Q: The target is a response regulator from a Verrucomicrobiota bacterium, possibly just one domain of it.

Target sequence: MKSESNQRTVGLMTEGERSLYILVVEDHPDTRRALEMFLQALGHELKLASDVKAALDLAAAGRRFDLLLSDLRLPDGNGWDLLRRLEESGRRPQQAIAISGWSSENDLAKSKGAGFRAHLIKPLAPETLIAALVEVTEAILSEERTEAVQDYTAEIDSSRRTDA

Starting minibinder: EREEREERYRREFLEVVEELAKAVDSKEAEKVVKKLIEDYERYRRYRGFEAKEFYMQILIYFARILLKRLKKKKKKR

Folding the sequences together gives this model.
């Protein structure tokens, strides 16, 4: 398997990978732009927010996001509270990834306890973000495969009873 | 150390682009290589170190993917 230019990578990613609807919450404009460029080139659809309030407004306004990619420290709150408030409003994205400049054991434990699948340390590296995105995508696809297997098993069971 | 990492990334990117230029066999691929070079030039002027290293790593990542695809295409002939 090979990926190529942003043209070819985007085309192949779209055809061979799950395109995610991602809410990106990052207050630093340079980092927000870099995330935008990277994630769009991978074929994902984005909404961008610079703080908790904007993120909540975006989550309330449209279809449910597949992924929350959020900085933990924001000018009007923190990413742990953001995910909790999204859950309380019934608007929690299916998966969540935390980004932080801090890596204390307490911060990591808080991220896991809040329901973040991954906690990424700034400055970000593409490989680290890609690995987290793979985990998120695999979680979604694994759920779909489990449902398909259960449906198939039920159909086979019903078919064998009829034949018998 | 920061300066050394930036210089290593610069050399790595330029080496991959040189290989890309040798492997390119279409106008479409040529446009993508030109865009990578343009993005590299914009990255060099980018302020704020927090995003600079991430941008460079993104450019290298995509350049390598493109190179792998072009080499695979030639082998299939």
């Amino acid at each position: 398997m090979k990926s190529e230019s942003n043209q070819r990578t985007v085309g192949l990613m779209t055809e061979g990978e799950r395109s995610l609807y991602i809410l990106v919450v990052e207050d630093h404009p340079d980092t927000r732009r870099a995330l935008e460029m990277f994630l769009q080139a991978l074929g994902h659809e984005l909404k961008l927010a610079s703080d908790v309030k904007a993120a909540l407004d975006l989550a309330a306004a449209g279809r449910r996001f597949d992924l929350l990619l959020s900085d933990l420290r924001l000018p009007d709150g923190n990413g742990w509270d953001l995910l909790r408030r999204l859950e309380e409003s019934g608007r929690r994205p299916q998966q969540a990834i935390a980004i932080s400049g801090w890596s204390s054991e307490n911060d990591l434990a808080k991220s896991k306890g809040a329901g973040f699948r991954a906690h990424l340390i700034k400055p970000l590296a593409p490989e680290t973000l890609i690995a987290a995105l793979v985990e998120v995508t695999e979680a979604i696809l694994s759920e779909e495969r489990t449902e398909a297997v259960q449906d198939y098993t039920a159909e086979i069971d019903s078919s064998r009873r009829t034949d018998a | 150390e920061r300066e050394e990492r930036e210089e290593r990334y610069r050399r790595e990117f330029l080496e991959v682009v040189e290989e890309l230029a040798k492997a390119v066999d279409s106008k479409e691929a040529e446009k993508v290589v030109k865009k990578l070079i343009e993005d590299y030039e914009r990255y060099r002027r980018y302020r704020g170190f927090e995003a600079k290293e991430f941008y460079m790593q993104i450019l290298i990542y995509f350049a390598r993917i493109l190179l792998k695809r072009l080499k695979k295409k030639k082998k299939k002939r």

How does this design sit?

A: Mainly through its third helix. Binder F54 rests against target A34, L35 and L124 to P126, while Y55, I58, Y61 and F62 cover a largely hydrophobic patch that includes target M37, F38, A41, L42 and I130. Binder Y46, in a loop, hydrogen-bonds to the backbone of target D30, and binder R69 reaches target L12. All structures and binding outcomes here come from prediction, not measurement.

Q: Each round modifies the parent, the best design so far. What does K68R do in the binder's third helix?

A: K68 has no lasting contact with the target, and the variant ranks about the same. Arginine keeps the charge and finds no partner either, so the parent stays.

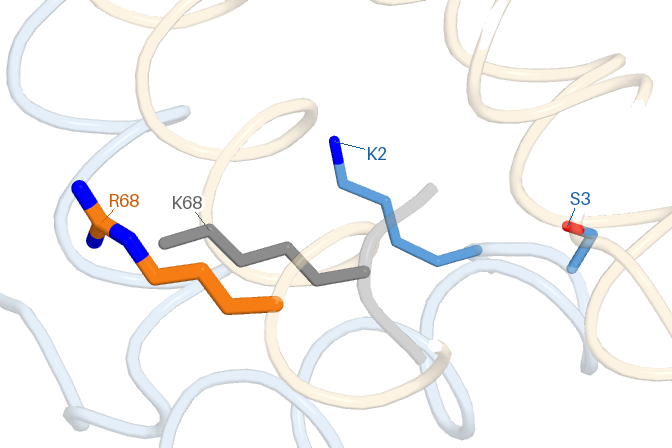
K68R near target K2 and S3, with the old side chain in gray, the new one in orange and target residues in blue. Dashes in these pictures mark polar contacts in a single prediction; a bond that most other predictions lack is treated as absent in the text.

Q: What about E28Y/V32H, in the second helix?

A: Neither original residue engages the target, and predicted binding is essentially unchanged. The pose shifts, Y28 meets target Q7, R8 and L12 with hydrogen bonds to the R8 and L12 backbone, and H32 touches L12. These added contacts bring no net gain, and neither replacement is kept.

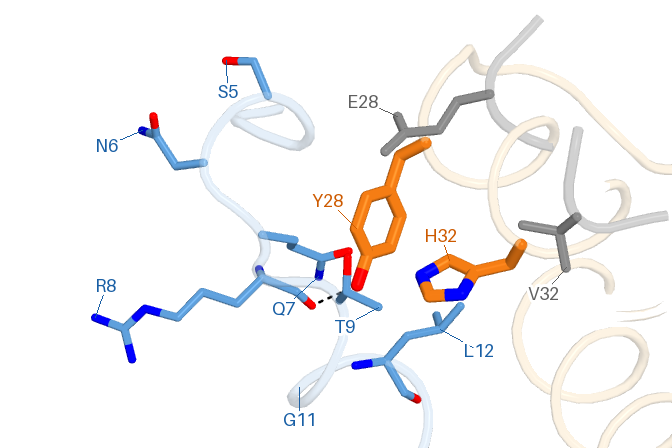
E28Y/V32H beside target S5 to T9, G11 and L12.

Q: And F62L, in the third helix?

A: F62 lies against target F38, A41 and L42. With leucine, the design is predicted to bind far more tightly. L62 keeps F38 and A41 and adds target M13, while binder E28, L66 and R69 pick up target R8, M13 and E15, respectively. A smaller hydrophobic side chain probably lets the target's M13 segment settle closer. This becomes the parent.

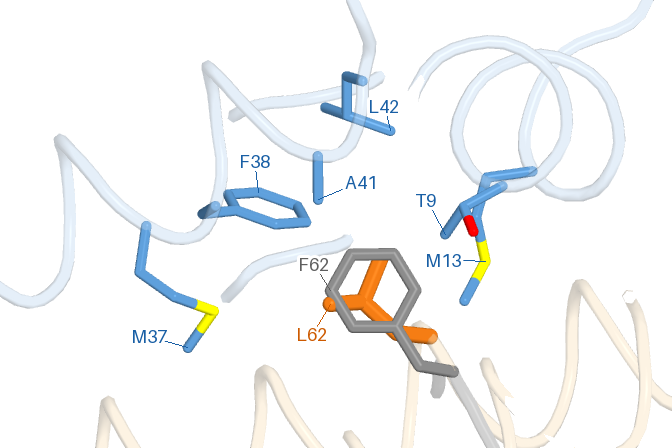
F62L with target T9, M13, M37, F38, A41 and L42.

Q: What happens with D39N/Y46F/G48D?

A: D39, in the second helix, makes no stable contact. In the loop that follows, Y46 rests on target D30 and G48 grazes it. The modelled interaction gets stronger, and all three carry forward. F46 spreads across target D30, R33 and A34, D48 meets D30 with a backbone hydrogen bond, and N39 brushes M37. A better seated loop may explain the gain, though no single replacement can be credited.

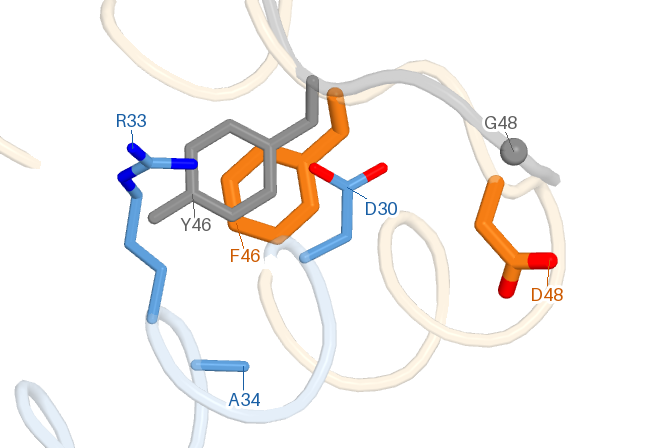
Y46F and G48D with target D30, R33 and A34.

Q: How does V32I/I58A/K71R fare?

A: In this parent, V32 touches target T9 and L12, I58 covers A34, M37, F38 and P126, and K71 is out of contact. The variant ranks better and becomes the parent. I32 keeps L12, A58 keeps only F38, and R71 remains free. Meanwhile binder F54 gains target F38, L62 gains L42 and N39 settles against M37. Less bulk at 58 may let its neighbors approach, but the three changes are not separated.

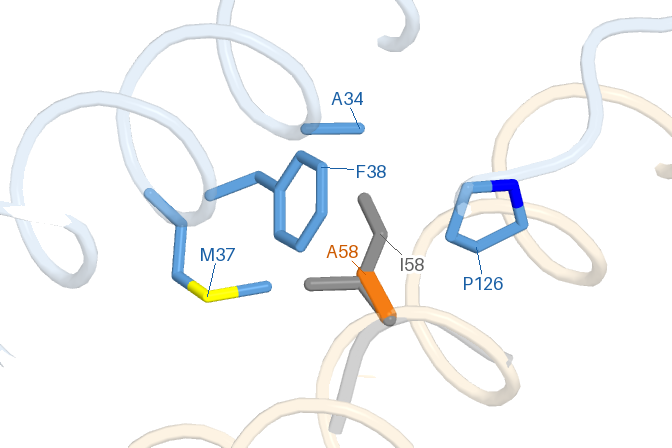
I58A with target A34, M37, F38 and P126.

Q: What comes of K31S/E50Q/L66F?

A: K31 has no target partner. In the third helix, E50 leans on target P123 and L66 on L12. Predicted binding is weaker, so the set is dropped. Q50 and F66 keep those partners and S31 has none, but binder I32 loses L12. The larger ring at 66 might crowd that area, although the altered charges could also matter.

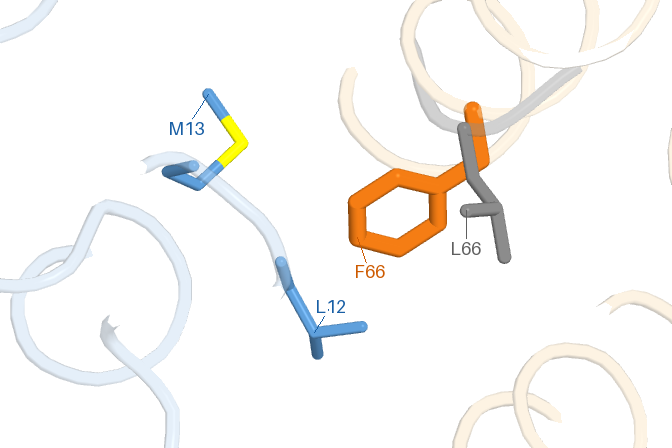
L66F beside target L12 and M13.

Q: And E50I/F54W?

A: E50 touches target P123, and F54 is nestled among A34, L35, F38 and L124 to P126. The pair is predicted to destabilize the complex greatly and is discarded. I50 loses P123. W54 keeps most of the pocket, trades A125 for L129 and hydrogen-bonds to the L124 backbone. Tryptophan may be too bulky despite that bond, or the loss at 50 may be responsible.

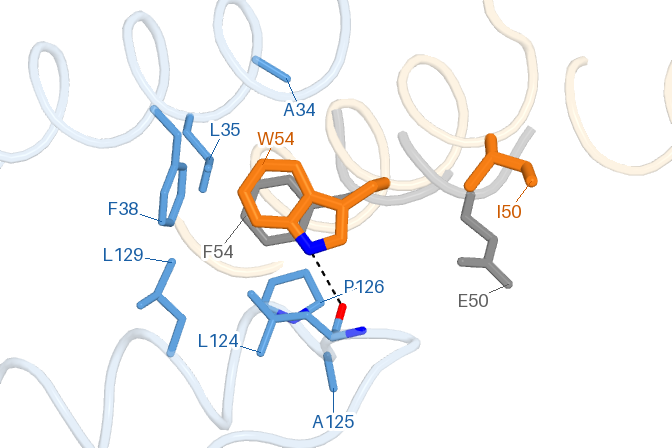
F54W and E50I with target A34, L35, F38, L124 to P126 and L129.

Q: What does L36A/N39L/Y55E do?

A: L36, in the second helix, is off the target here. N39 touches target M37, and Y55 lies over A34 and M37. This design ranks far worse and is not kept. The pose shifts, neither L39 nor E55 holds M37, and A36 makes no contact. Binder F46 loses target D30 and R33, and binder R10 comes near the like-charged R33. Putting a charge in place of an aromatic ring on a hydrophobic patch is a plausible cause, though not an isolated one.

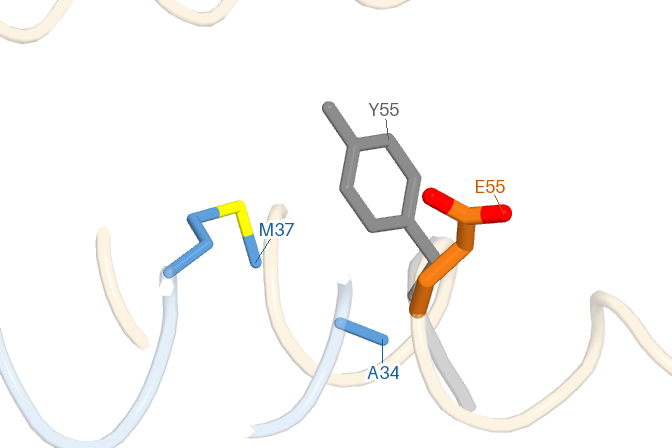
Y55E beside target A34 and M37.

Q: What about I65R/L70I, further along the third helix?

A: Neither I65 nor L70 has a consistent target contact. The pair is predicted to stabilize the complex, and it makes the new parent. R65 lies along target M13 and L42 and hydrogen-bonds to the M13 backbone, while I70 reaches L12. Binder E28 also gains G11 and L12, including a hydrogen bond to the L12 backbone. Arginine probably suits this edge because its long stem can cover hydrophobic groups while its tip bonds to exposed backbone.

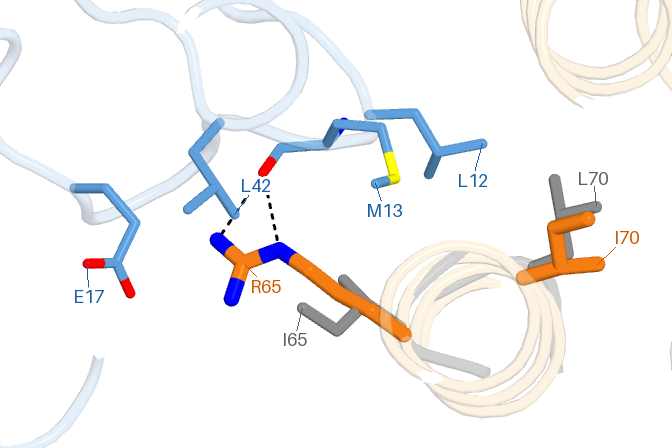
I65R/L70I with target L12, M13, E17 and L42.

Q: And I70Y on its own?

A: I70 rests against target L12. With tyrosine, the modelled interaction gets weaker, so isoleucine stays. Y70 has no lasting contact, and binder E28 lets go of G11 and L12, while L62 and R65 pick up L12. The target loop seems to rearrange, perhaps because the large ring fits less well beside it.

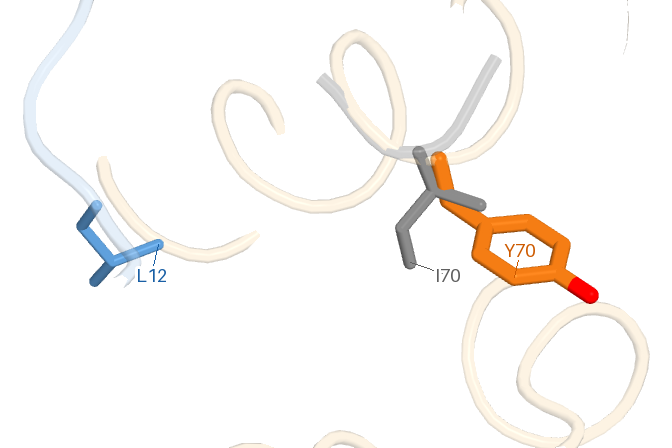
I70Y near target L12.

Q: How does E50G/F54I/R65E turn out?

A: E50 touches target P123, F54 fills the pocket between L35 and P126, and R65 holds M13 and L42. Binding is predicted to be much weaker, and the parent stands. G50 contacts nothing, I54 only skims T31 and A34, and E65 just grazes M13. Binder D48 also loses target D30. Isoleucine probably underfills the pocket, glutamate cannot donate arginine's hydrogen bond, and glycine may loosen the helix, but their shares are unknown.

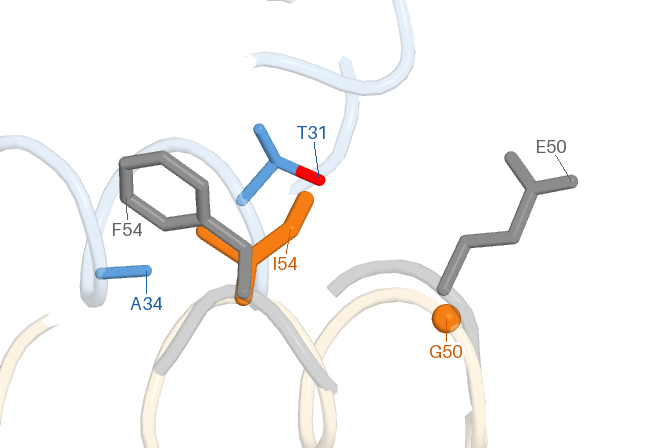
F54I and E50G near target T31 and A34, with the old binder overlaid on the new pose.

Q: What follows from E28Q/F46Y?

A: E28 touches target G11 and L12 and bonds to the L12 backbone, while F46 spans D30, R33 and A34. The variant ranks far worse and is set aside. Q28 moves to target V10, Y46 retains only D30, and binder I32 and L62 lose M13. Tyrosine showed the same narrow footprint earlier, suggesting that its hydroxyl suits this spot poorly, though E28Q may contribute.

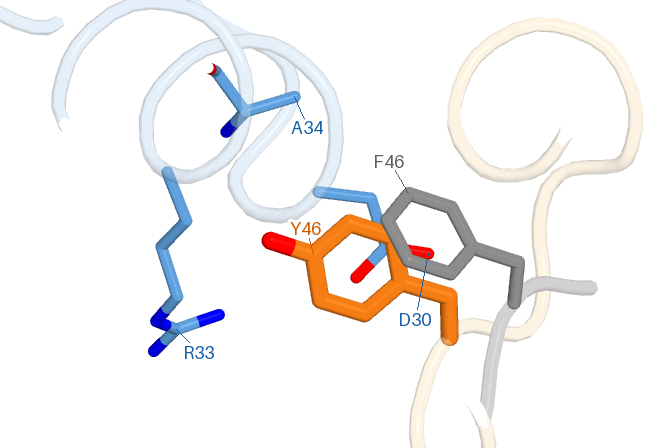
F46Y with target D30, R33 and A34.

Q: And I32V/L62I/K76R?

A: I32 touches target M13, L62 sits among M13, F38, A41 and L42, and K76, near the binder's end, is free. The modelled interaction weakens sharply, so none is kept. V32 and R76 make no contact, I62 holds only F38 and A41, and binder E28 loses G11 and L12. Isoleucine branches closer to the backbone than leucine and may miss M13 for that reason, while the shorter valine could add to the loss.

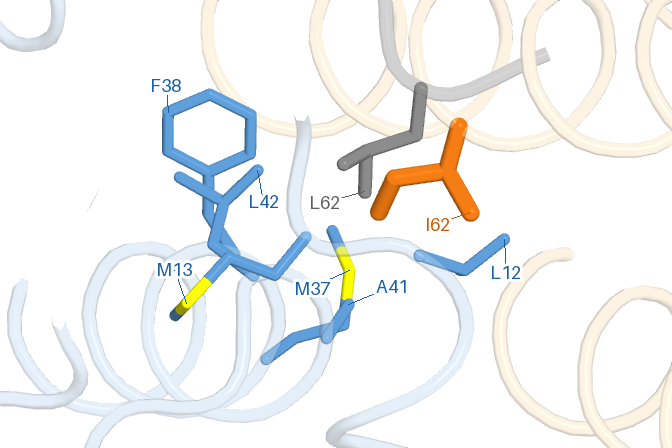
L62I with target L12, M13, M37, F38, A41 and L42.

Q: What does E7K/A58S/R69I change?

A: E7, in the first helix, is off the interface, and A58 touches target F38. R69 lies against L12 and M13, bonds to the L12 and E15 backbone, and forms a salt bridge with E17. Predicted binding stays about level, and the parent is retained. K7 is free, S58 keeps F38, and I69 touches L12 and T14. Binder E28 loses its contacts, while I32 and L62 gain L12. Hydrophobic contact may offset the missing polar bonds, which appear dispensable in this combination.

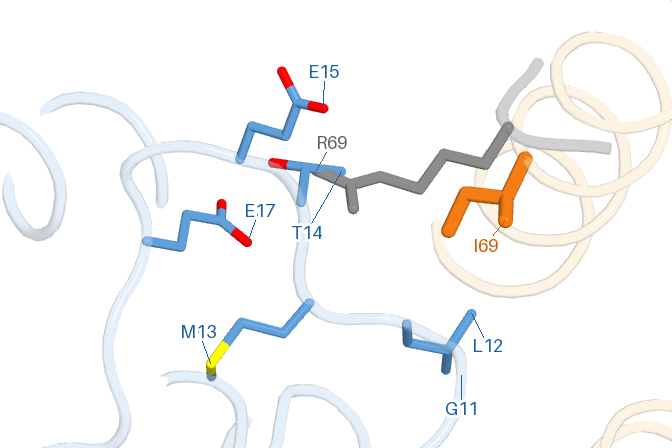
R69I with target G11 to E15 and E17.

Q: What about L59M/L62A/L66V?

A: All sit in the third helix, with L59 on target M37, L62 among M13, F38, A41 and L42, and L66 on L12 and M13. The set is predicted to destabilize the complex severely and is dropped. The pose shifts, M59 moves to A41, A62 scarcely reaches F38, and V66 keeps only L12. Shrinking both 62 and 66 likely removes much of the hydrophobic support for target M13.

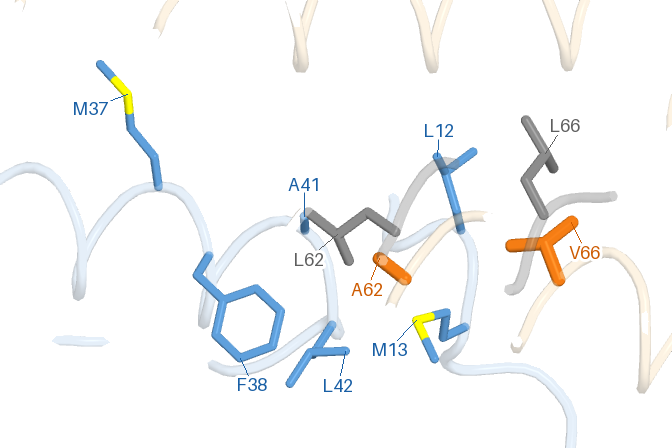
L62A and L66V with target L12, M13, M37, F38, A41 and L42.

Q: Which design is best overall?

A: The parent formed by I65R/L70I, which carries V32I/D39N/Y46F/G48D/I58A/F62L/I65R/L70I/K71R. It ranks far better than the start, with a confidently predicted interface.

Its sequence: EREEREERYRREFLEVVEELAKAVDSKEAEKIVKKLIENYERYRRFRDFEAKEFYMQALIYLARRLLKRIRKKKKKR

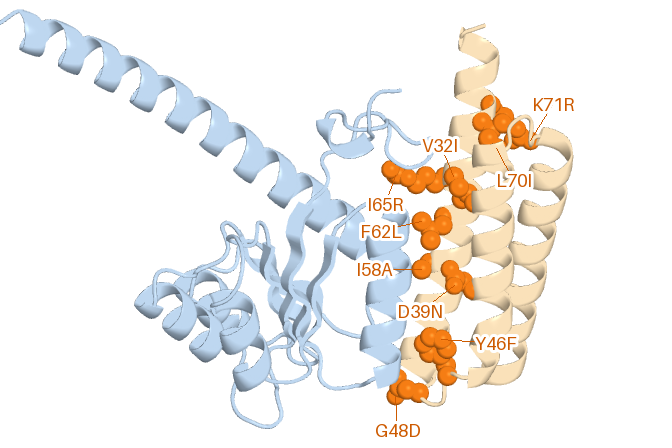
The whole final complex, with the target in pale blue, the binder in pale orange and side chains that differ from the start as orange spheres.

Q: What does this target want from a binder?

A: The predictions favor a helix with carefully sized hydrophobic side chains along the target's F38 face. The clearest single-replacement evidence is for leucine over phenylalanine at binder 62, and isoleucine over tyrosine at 70, beside target L12.

Other preferences are inferred from combined changes. The favored core has phenylalanine at 54 in the pocket by target L35 and P126, tyrosine at 55 over M37, a small residue at 58 against F38, and leucine at 66 by L12 and M13. At the edges, the predictions favor F46 and D48 near target D30, and arginine at 65 to bond with the M13 backbone.

Changes to avoid, each seen only in combinations that rank worse, include tryptophan or isoleucine at 54, isoleucine or alanine at 62, glutamate at 55 or 65, a return to tyrosine at 46, and replacing E50. Extra contacts or hydrogen bonds alone do not ensure tighter predicted binding, and fit in the hydrophobic core appears to matter more.